Q: The target is the sulfur reduction protein DsrE from Chloroflexota.

Target sequence: MESVLMLINSAPSSVNTQRAGQLARTLHEQGQAVSLFLLQDGVLAALKDEAALRDLPREIACYALSEDLTLRGFTPLKVREQVQVANYTRLVALFDQHTRVIGAL

Starting minibinder sequence: SKEIEVSEKTLEKIMEKMKEEGFDEELNLLEEMMKEQEVFPFDDGGWFSFSISEKNEEERKLFKIIRENIIYILKEESNQ

Here is the predicted structure of the unmutated complex.
Amino acid sequence: MESVLMLINSAPSSVNTQRAGQLARTLHEQGQAVSLFLLQDGVLAALKDEAALRDLPREIACYALSEDLTLRGFTPLKVREQVQVANYTRLVALFDQHTRVIGAL
Amino acid sequence: SKEIEVSEKTLEKIMEKMKEEGFDEELNLLEEMMKEQEVFPFDDGGWFSFSISEKNEEERKLFKIIRENIIYILKEESNQ
Repeated sequence: MESVLMLINSAPSSVNTQRAGQLARTLHEQGQAVSLFLLQDGVLAALKDEAALRDLPREIACYALSEDLTLRGFTPLKVREQVQVANYTRLVALFDQHTRVIGAL
Repeated sequence: SKEIEVSEKTLEKIMEKMKEEGFDEELNLLEEMMKEQEVFPFDDGGWFSFSISEKNEEERKLFKIIRENIIYILKEESNQ
């Protein structure tokens, strides 16, 4: 079974984030395990009032980098419950746990 | 095996850093893997895709080096 880690580092309104969301949905519908890791401006998609990426299947695991949230002035209380706040140690583990890594970095 | 897809700009940064760190053998392996797979950017974003076998020690080391360079690049960009 393929498992896909997607790194999203662009703002929720960007074409890259929209394309990443479309790809994540397509891969999930094809039976692949998908995880999203939001970092840099991508952490904005994790916020409770942000609509981007909200419609993705609940089976798609989603992580947001704590350091980038803090740099932008957000506490974990602003993050959607479905999103796990994570650190770089978690990102390293996710690299090892997935067969495919996709990043438009 | 691992499949990694990154932008052309990110790939260039990874390869430059590998050369600076003295990972010449691993860089040669990466270039050989990219040539054998005939991997080129296929979308307007300029992404490269390459597969890394994990069947031998050299290829496992290459994956770890690439992972560390991606994380390094992400940290550097966050500090800008």

The structures and binding effects here are model predictions, so experiments might show something different.

Comment on whether the binder swap Glu3→Phe favours or disfavours binding to the target.

A: It is predicted to disfavour binding, so the starting design remains the incumbent, the best so far. In the binder's first strand, Glu3 pairs its backbone with target Thr99 and Val101 and forms a salt bridge with target Arg100. Phenylalanine keeps the pairing and still rests against Arg100, but its uncharged ring cannot form the bridge.

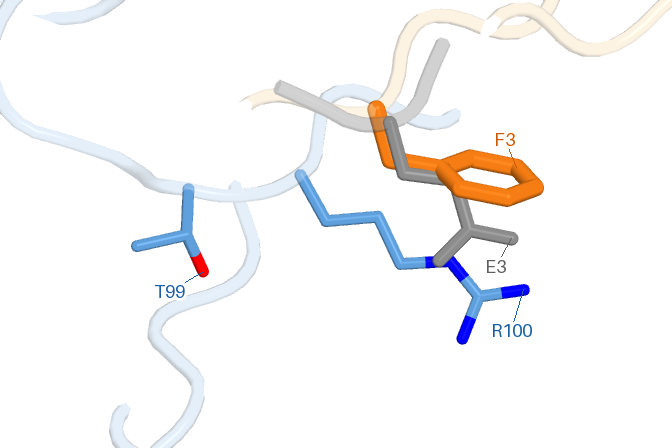
Glu3→Phe, with the old side chain in gray, the new one in orange, and target Thr99 and Arg100 in blue. Only one of the repeated predictions is pictured each time, with dashes for its possible hydrogen bonds; the discussion ignores those that don't recur across predictions.

Q: Should I prioritize Lys75→Val when choosing which binders to make?

A: No, deprioritize it; predicted binding falls sharply. Lys75, in the binder's third helix, lies against target Tyr88, and the mutant cannot be placed reliably. Valine may be too short to reach that ring, and its branched shape suits helices poorly.

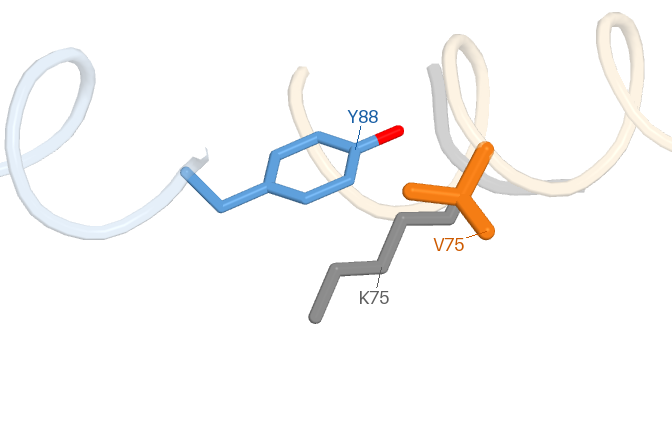
Lys75→Val beside target Tyr88.

Q: Is the Lys2→Glu mutant worth synthesizing if my goal is tighter binding?

A: No, it is expected to bind far worse. From the first strand, binder Lys2 hydrogen-bonds to the backbone of target Phe95, Asp96 and His98. Glutamate cannot donate those bonds and may be repelled by Asp96, which could explain why no dependable binding geometry emerges.

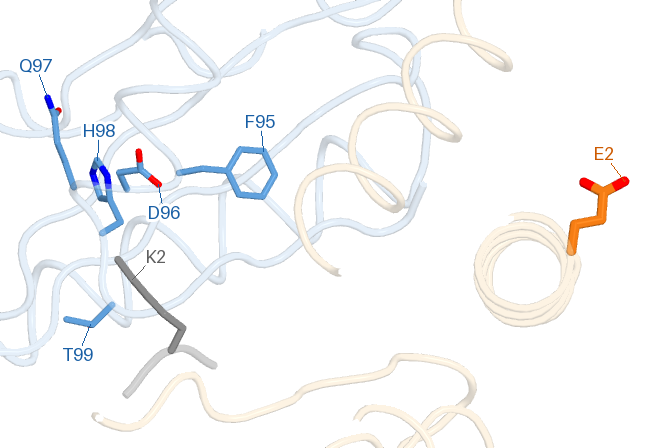
Lys2→Glu laid onto the incumbent's pose, near target Phe95, Asp96 and His98.

Q: Does Leu74→Arg favour or disfavour binding?

A: It strongly disfavours binding in the predictions. Leu74, in the binder's third helix, nestles against target Leu39 and Leu105. The mutant's placement is uncertain, plausibly because a long, charged side chain is costly to bury among leucines.

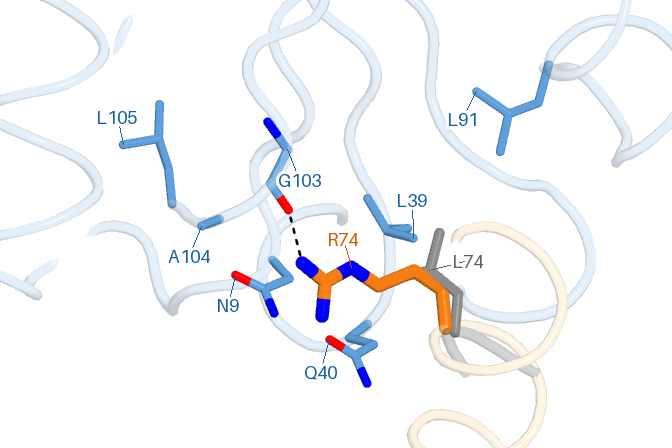
Leu74→Arg among target residues including Leu39, Gln40 and Leu105.

Q: Should Ser78→Thr be a priority?

A: No, modelled binding falls. Near the end of the third helix, binder Ser78 hydrogen-bonds to target Asp68. Threonine only grazes target Gln40, Asp68 and Leu71, so its extra methyl may keep the hydroxyl from lining up. A new contact between binder Thr10 and target Leu105 does not make up the difference.

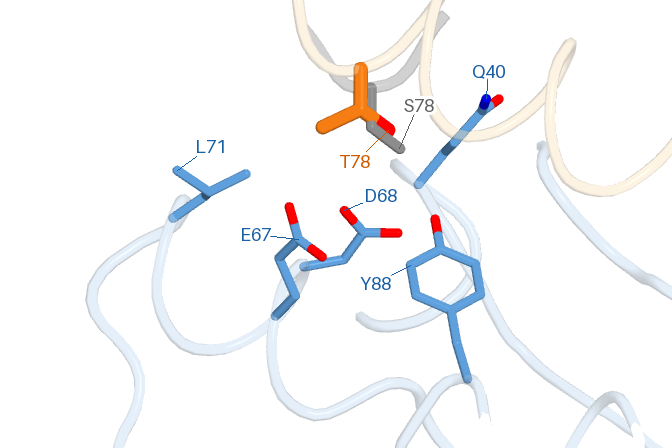
Ser78→Thr near target Gln40, Asp68 and Leu71.

Q: For tighter binding, is Val39→Ala worth making?

A: Yes, likely worth it: predicted binding improves, and this mutant becomes the incumbent. Neither valine nor alanine at this binder loop position has a lasting contact with the target, so the contacts do not explain the gain.

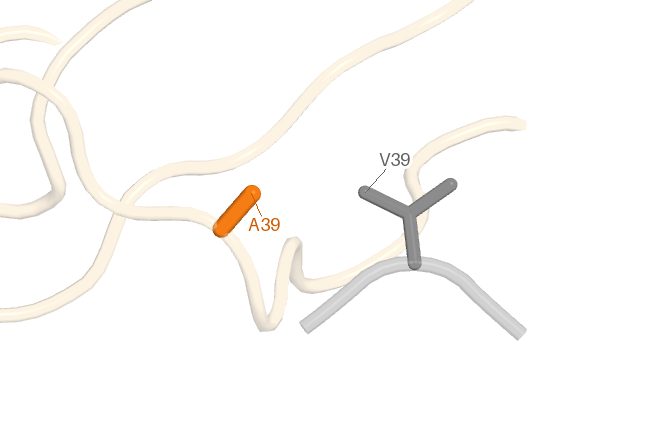
Val39→Ala, with the old binder laid onto the new pose and no target residue close enough to draw.

Q: Comment on whether Glu5→Ile helps or hurts binding.

A: It is predicted to hurt. Isoleucine preserves the first strand's backbone bonds to target Val101 and Gly103 and its contact with target Ile102, but gives up a salt bridge to target Arg100. Elsewhere, binder Thr10 meets target Leu105, while binder Lys2 loses its bond to the backbone of target Phe95. The lost polar contacts may matter in this particular background.

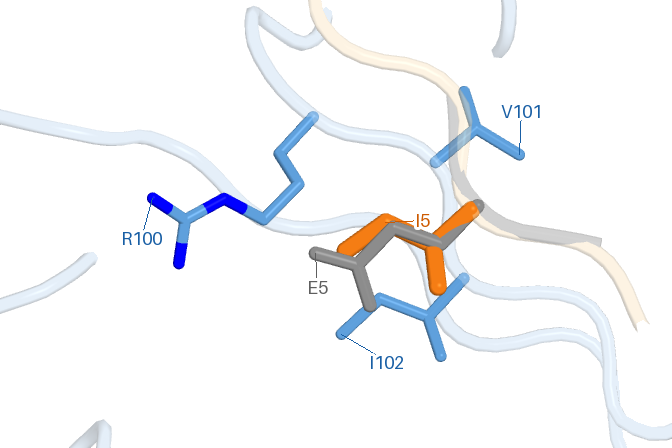
Glu5→Ile beside target Arg100, Val101 and Ile102.

Q: Should I put Phe42→Leu high on my list?

A: No, computed binding drops. From a binder loop, Phe42 spreads over target Asn16, Arg19, Ala20, Ile102 and Ala104. Leucine holds none of these steadily, suggesting that the site needs the ring's breadth as well as its hydrophobicity. Binder Glu3 gains packing against target Arg100, while binder Leu74 loses a backbone hydrogen bond to target Gln40.

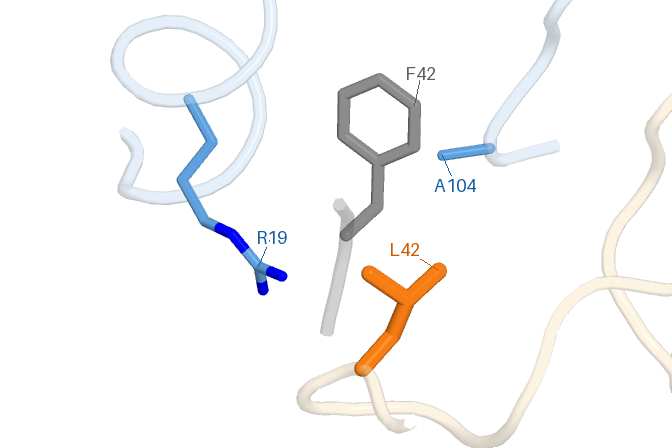
Phe42→Leu near target Arg19 and Ala104, with the old binder laid onto the new pose.

Q: Is a mutant combining Phe42→Arg, Phe63→Leu and Arg67→Gly worth synthesizing?

A: No, it is predicted to bind far worse, and its position on the target is unresolved. Besides the binder's Phe42 ring, it replaces third-helix residues that cover target Phe95: Phe63, and Arg67, which also touches target Val92 and forms a salt bridge with target Asp96. Glycine may loosen the helix too, but no single swap can be blamed.

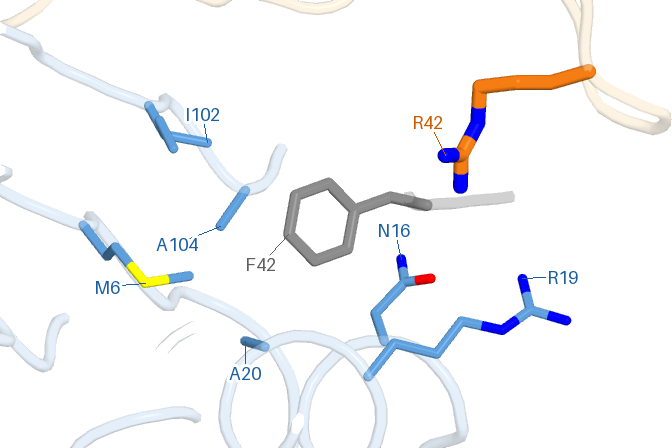
Phe42→Arg laid onto the incumbent's pose, near target Asn16, Arg19 and Ala20.

Q: Do Lys2→Glu, Glu3→Gln and Phe42→Tyr together favour or disfavour binding?

A: They heavily disfavour predicted binding, leaving no trustworthy arrangement of the complex. The binder loses the lysine that bonds to the target backbone and the charge that pairs with target Arg100, while its loop ring gains a hydroxyl. Lys2→Glu is very damaging alone and may suffice here, so this says little about the other swaps.

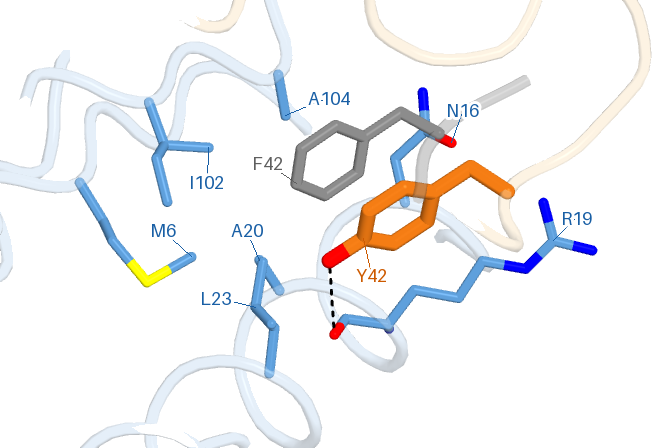
Phe42→Tyr among target residues including Asn16, Arg19 and Leu23.

Q: Should I prioritize Ile70→Tyr?

A: Yes, prioritize it; predicted binding rises greatly, and Tyr70 joins Ala39 in the incumbent. In the binder's third helix, Ile70 touches only target Phe95. Tyrosine keeps that contact, reaches target Leu7 and hydrogen-bonds to the backbone of target Gly103 and Ala104. Its ring seems to fill a hydrophobic space while delivering a hydroxyl to the polar atoms beyond.

Other contacts shift too. Binder Ile71 gains target Leu91 and Val92, and binder Phe42 trades target Ala104 for Leu105. Binder Trp47 also leaves Ala104, and binder Ser7 loses its hydrogen bond to Leu105.

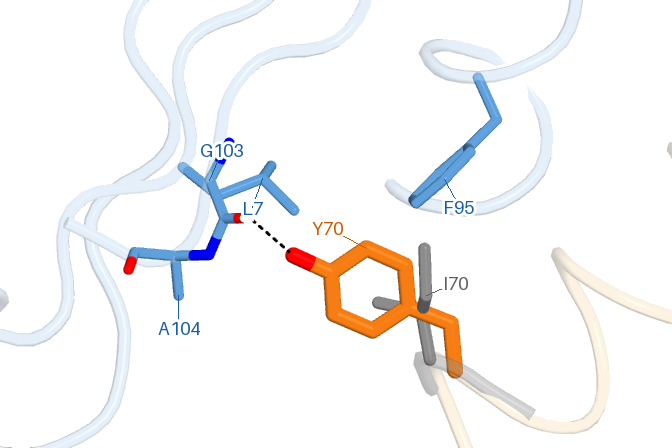
Ile70→Tyr with target Leu7, Phe95, Gly103 and Ala104.

Q: Would Phe63→Tyr be worth synthesizing for a tighter binder?

A: Probably not; computed binding looks about the same, and the incumbent stays. Binder Phe63 rests on target Phe95 and Asp96, whereas tyrosine hydrogen-bonds to their backbone and to the Asp96 side chain. Binder Lys2 stops packing against Asp96. The new bonds may merely repay the lost packing and the cost of displacing water.

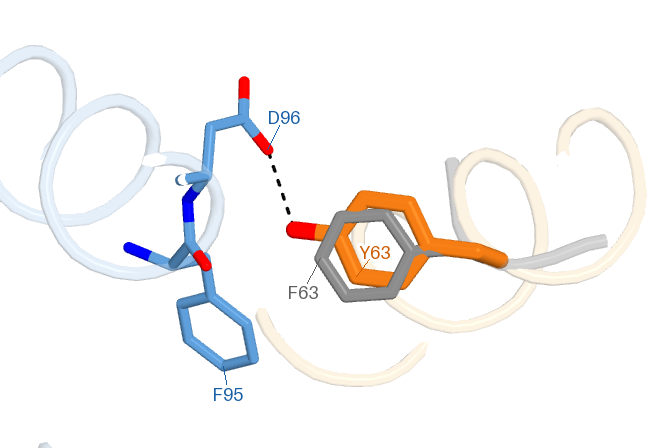
Phe63→Tyr beside target Phe95 and Asp96.

Q: Comment on how Arg67→Gln, Tyr70→Asp and Leu74→Phe together affect binding.

A: They are expected to disfavour it strongly, and no convincing bound pose appears. The third helix loses its salt bridge to target Asp96, puts a short acid where a ring meets target Leu7 and Phe95, and adds bulk beside target Leu39. Any of these could contribute.

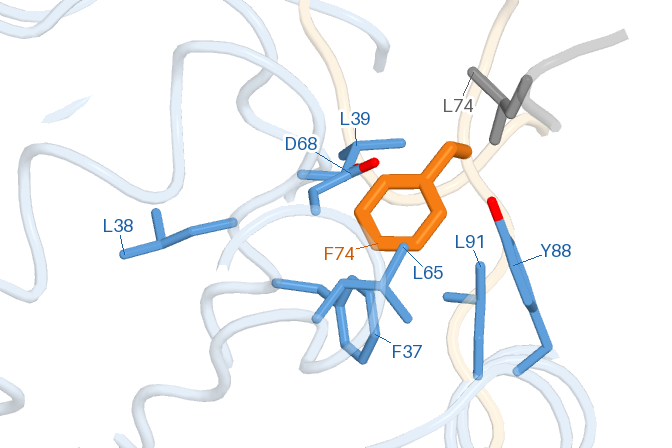
Leu74→Phe laid onto the incumbent's pose, near target Leu39, Tyr88 and Leu91.

Q: Does the mutant with Glu3→Asp, Ile4→Ala and Leu74→Ser deserve priority?

A: No, predicted binding falls steeply. In the incumbent, Glu3 pairs with the target backbone, Ile4 leans on target Val101, and Leu74 on target Leu39. With all of them shortened, the binder has no reliable placement. Lost hydrophobic contact is a plausible cause, though the swaps cannot be separated.

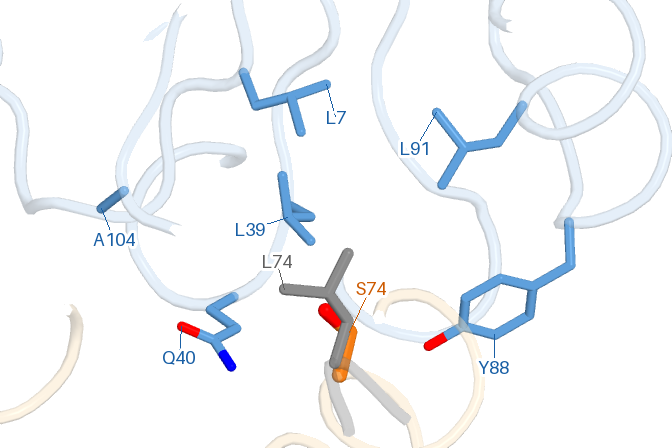
Leu74→Ser near target Leu39, Gln40 and Leu91.

Q: Is it worth synthesizing Glu5→Ile, Phe23→Tyr and Phe63→Tyr in combination?

A: Yes, likely worth it; modelled binding improves, and all three pass into the incumbent. Binder Ile5 keeps the strand pairing and lies against target Arg100 and Ile102, while binder Glu3 takes over the salt bridge to Arg100. Binder Tyr63 again hydrogen-bonds to target Phe95 and Asp96, as binder Lys2 loses its packing against Asp96. Tyr23, in a binder loop, has no persistent target contact.

On earlier incumbents, Glu5→Ile alone is worse and Phe63→Tyr alone is neutral. The handover of the salt bridge may help, but the credit belongs to the combination.

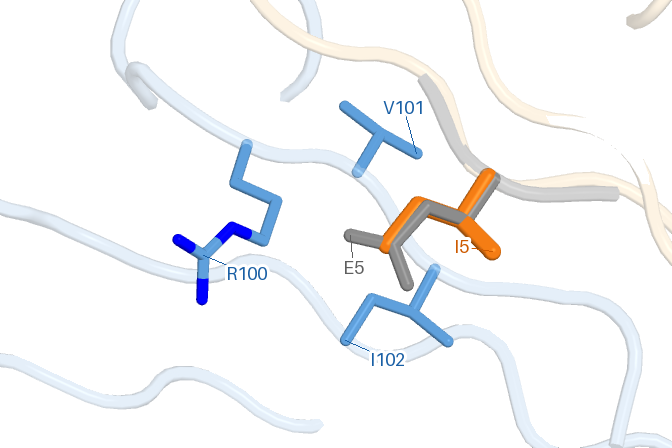
Glu5→Ile with target Arg100, Val101 and Ile102.

Q: Does Glu3→Arg favour or disfavour binding?

A: It does neither appreciably in the predictions, so Glu3 stays. Arginine retains the backbone pairing but replaces the salt bridge with a like charge beside target Arg100, and binder Ile5 loses contact with that residue. The new side chain lies along Arg100, which perhaps compensates. The bridge therefore seems dispensable here.

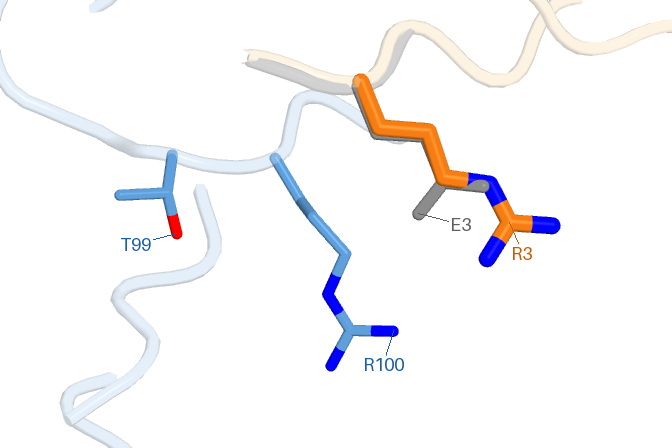
Glu3→Arg beside target Thr99 and Arg100.

Q: Should I prioritize a mutant carrying Glu3→Val, Phe42→Gln and Asn79→Asp?

A: No, binding is predicted to fall. Binder Val3 keeps the strand pairing and touches target Arg100 without a salt bridge. Binder Gln42 gives up the ring's contacts with target Asn16, Arg19, Ala20, Leu23 and Leu105. At the third helix's end, binder Asp79 loses a faint brush with target Glu67 and Leu71.

Binder Ile5, Phe40 and Pro41 also lose contacts with target Arg100, Ile102 and Arg19, respectively. A loosened loop would fit the Phe42→Leu result, but its share is unknown.

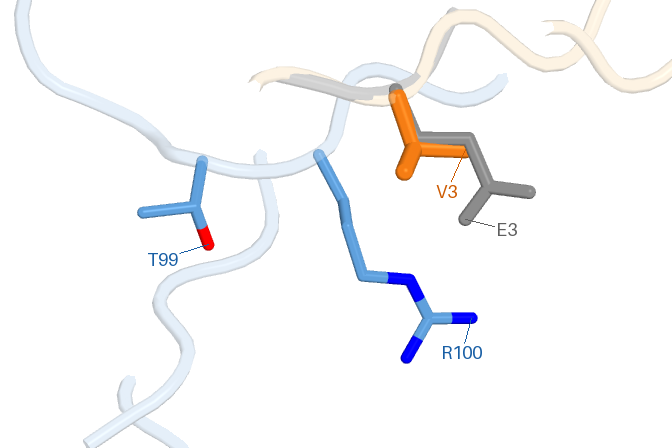
Glu3→Val beside target Thr99 and Arg100.

Q: Is Ser1→Asn worth making if I want tighter binding?

A: Probably not; predicted binding is essentially unchanged, and the incumbent stands. Either residue at the binder's tip only skims target Thr99. Binder Lys2 regains packing against target Asp96, while binder Tyr63 loses its bonds to Asp96 and binder Ile4 leaves target Val101, with no clear net effect.

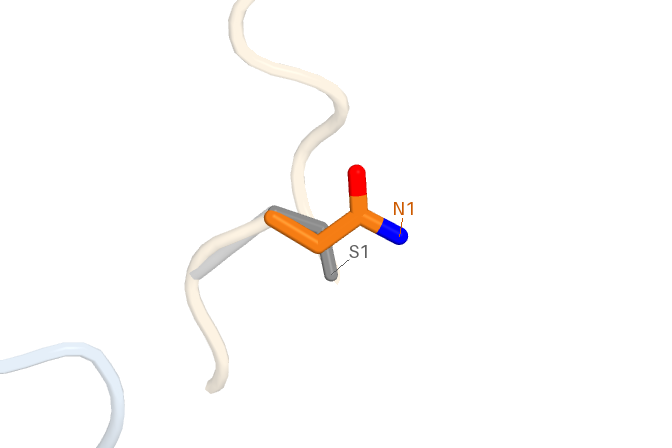
Ser1→Asn, with no target residue near enough to draw.

Q: Comment on whether Ile71→Met favours or disfavours binding.

A: It is predicted to do neither, so Ile71 stays. In the binder's third helix, methionine still covers target Leu91, Val92 and Phe95 but lets go of target Tyr88. Binder Lys75 gains a backbone hydrogen bond to Tyr88, while binder Leu74 loses one to target Gln40. This patch appears to accept either hydrophobic shape.

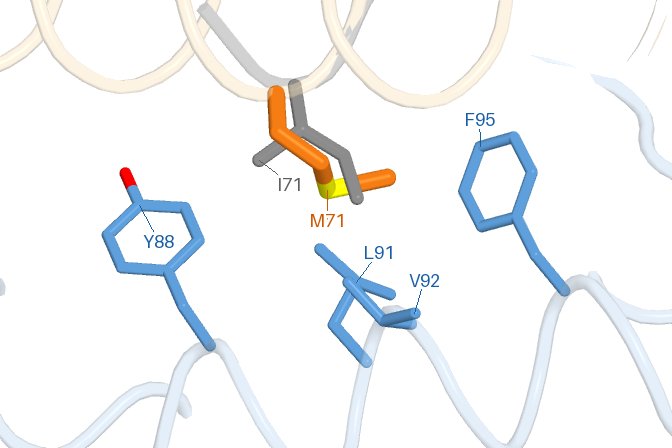
Ile71→Met with target Tyr88, Leu91, Val92 and Phe95.

Q: Which design comes out best overall?

A: The incumbent carrying Glu5→Ile, Phe23→Tyr, Val39→Ala, Phe63→Tyr and Ile70→Tyr. It is predicted to bind far better than the start, with a confidently modelled interface.

Final sequence: SKEIIVSEKTLEKIMEKMKEEGYDEELNLLEEMMKEQEAFPFDDGGWFSFSISEKNEEERKLYKIIRENYIYILKEESNQ

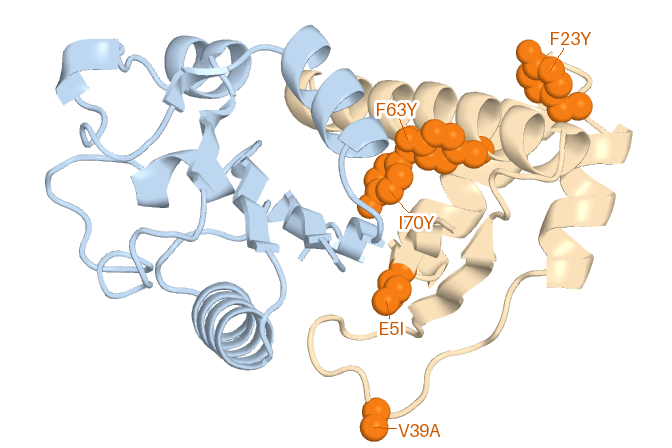
The final complex, with the target pale blue, the binder pale orange and the side chains that differ from the start as orange spheres.

Q: What does this target want from a binder?

A: The predictions favour a first strand paired with the target backbone from Thr99 to Gly103, with binder Lys2 donating hydrogen bonds beside it. Binder Glu3 suits target Arg100, though arginine does about as well. Isoleucine at binder position 5 succeeds only alongside Tyr23 and Tyr63. In the binder's loop, they favour the broad Phe42 ring against the target helix around Arg19, and Ala39 for reasons the contacts leave open.

On the binder's third helix, the clearest gain comes from Tyr70, which combines aromatic packing with hydrogen bonds to the target backbone. Around it, the favoured binder has an aromatic residue at 63, Arg67 facing target Asp96, isoleucine or methionine at 71, Leu74 against target Leu39, Lys75 along target Tyr88, and Glu77 and Ser78 bonding to target Gln40 and Asp68.

The predictions argue against an acid at binder position 2, phenylalanine at 3, losing the ring at 42, arginine at 74, valine at 75 and threonine at 78.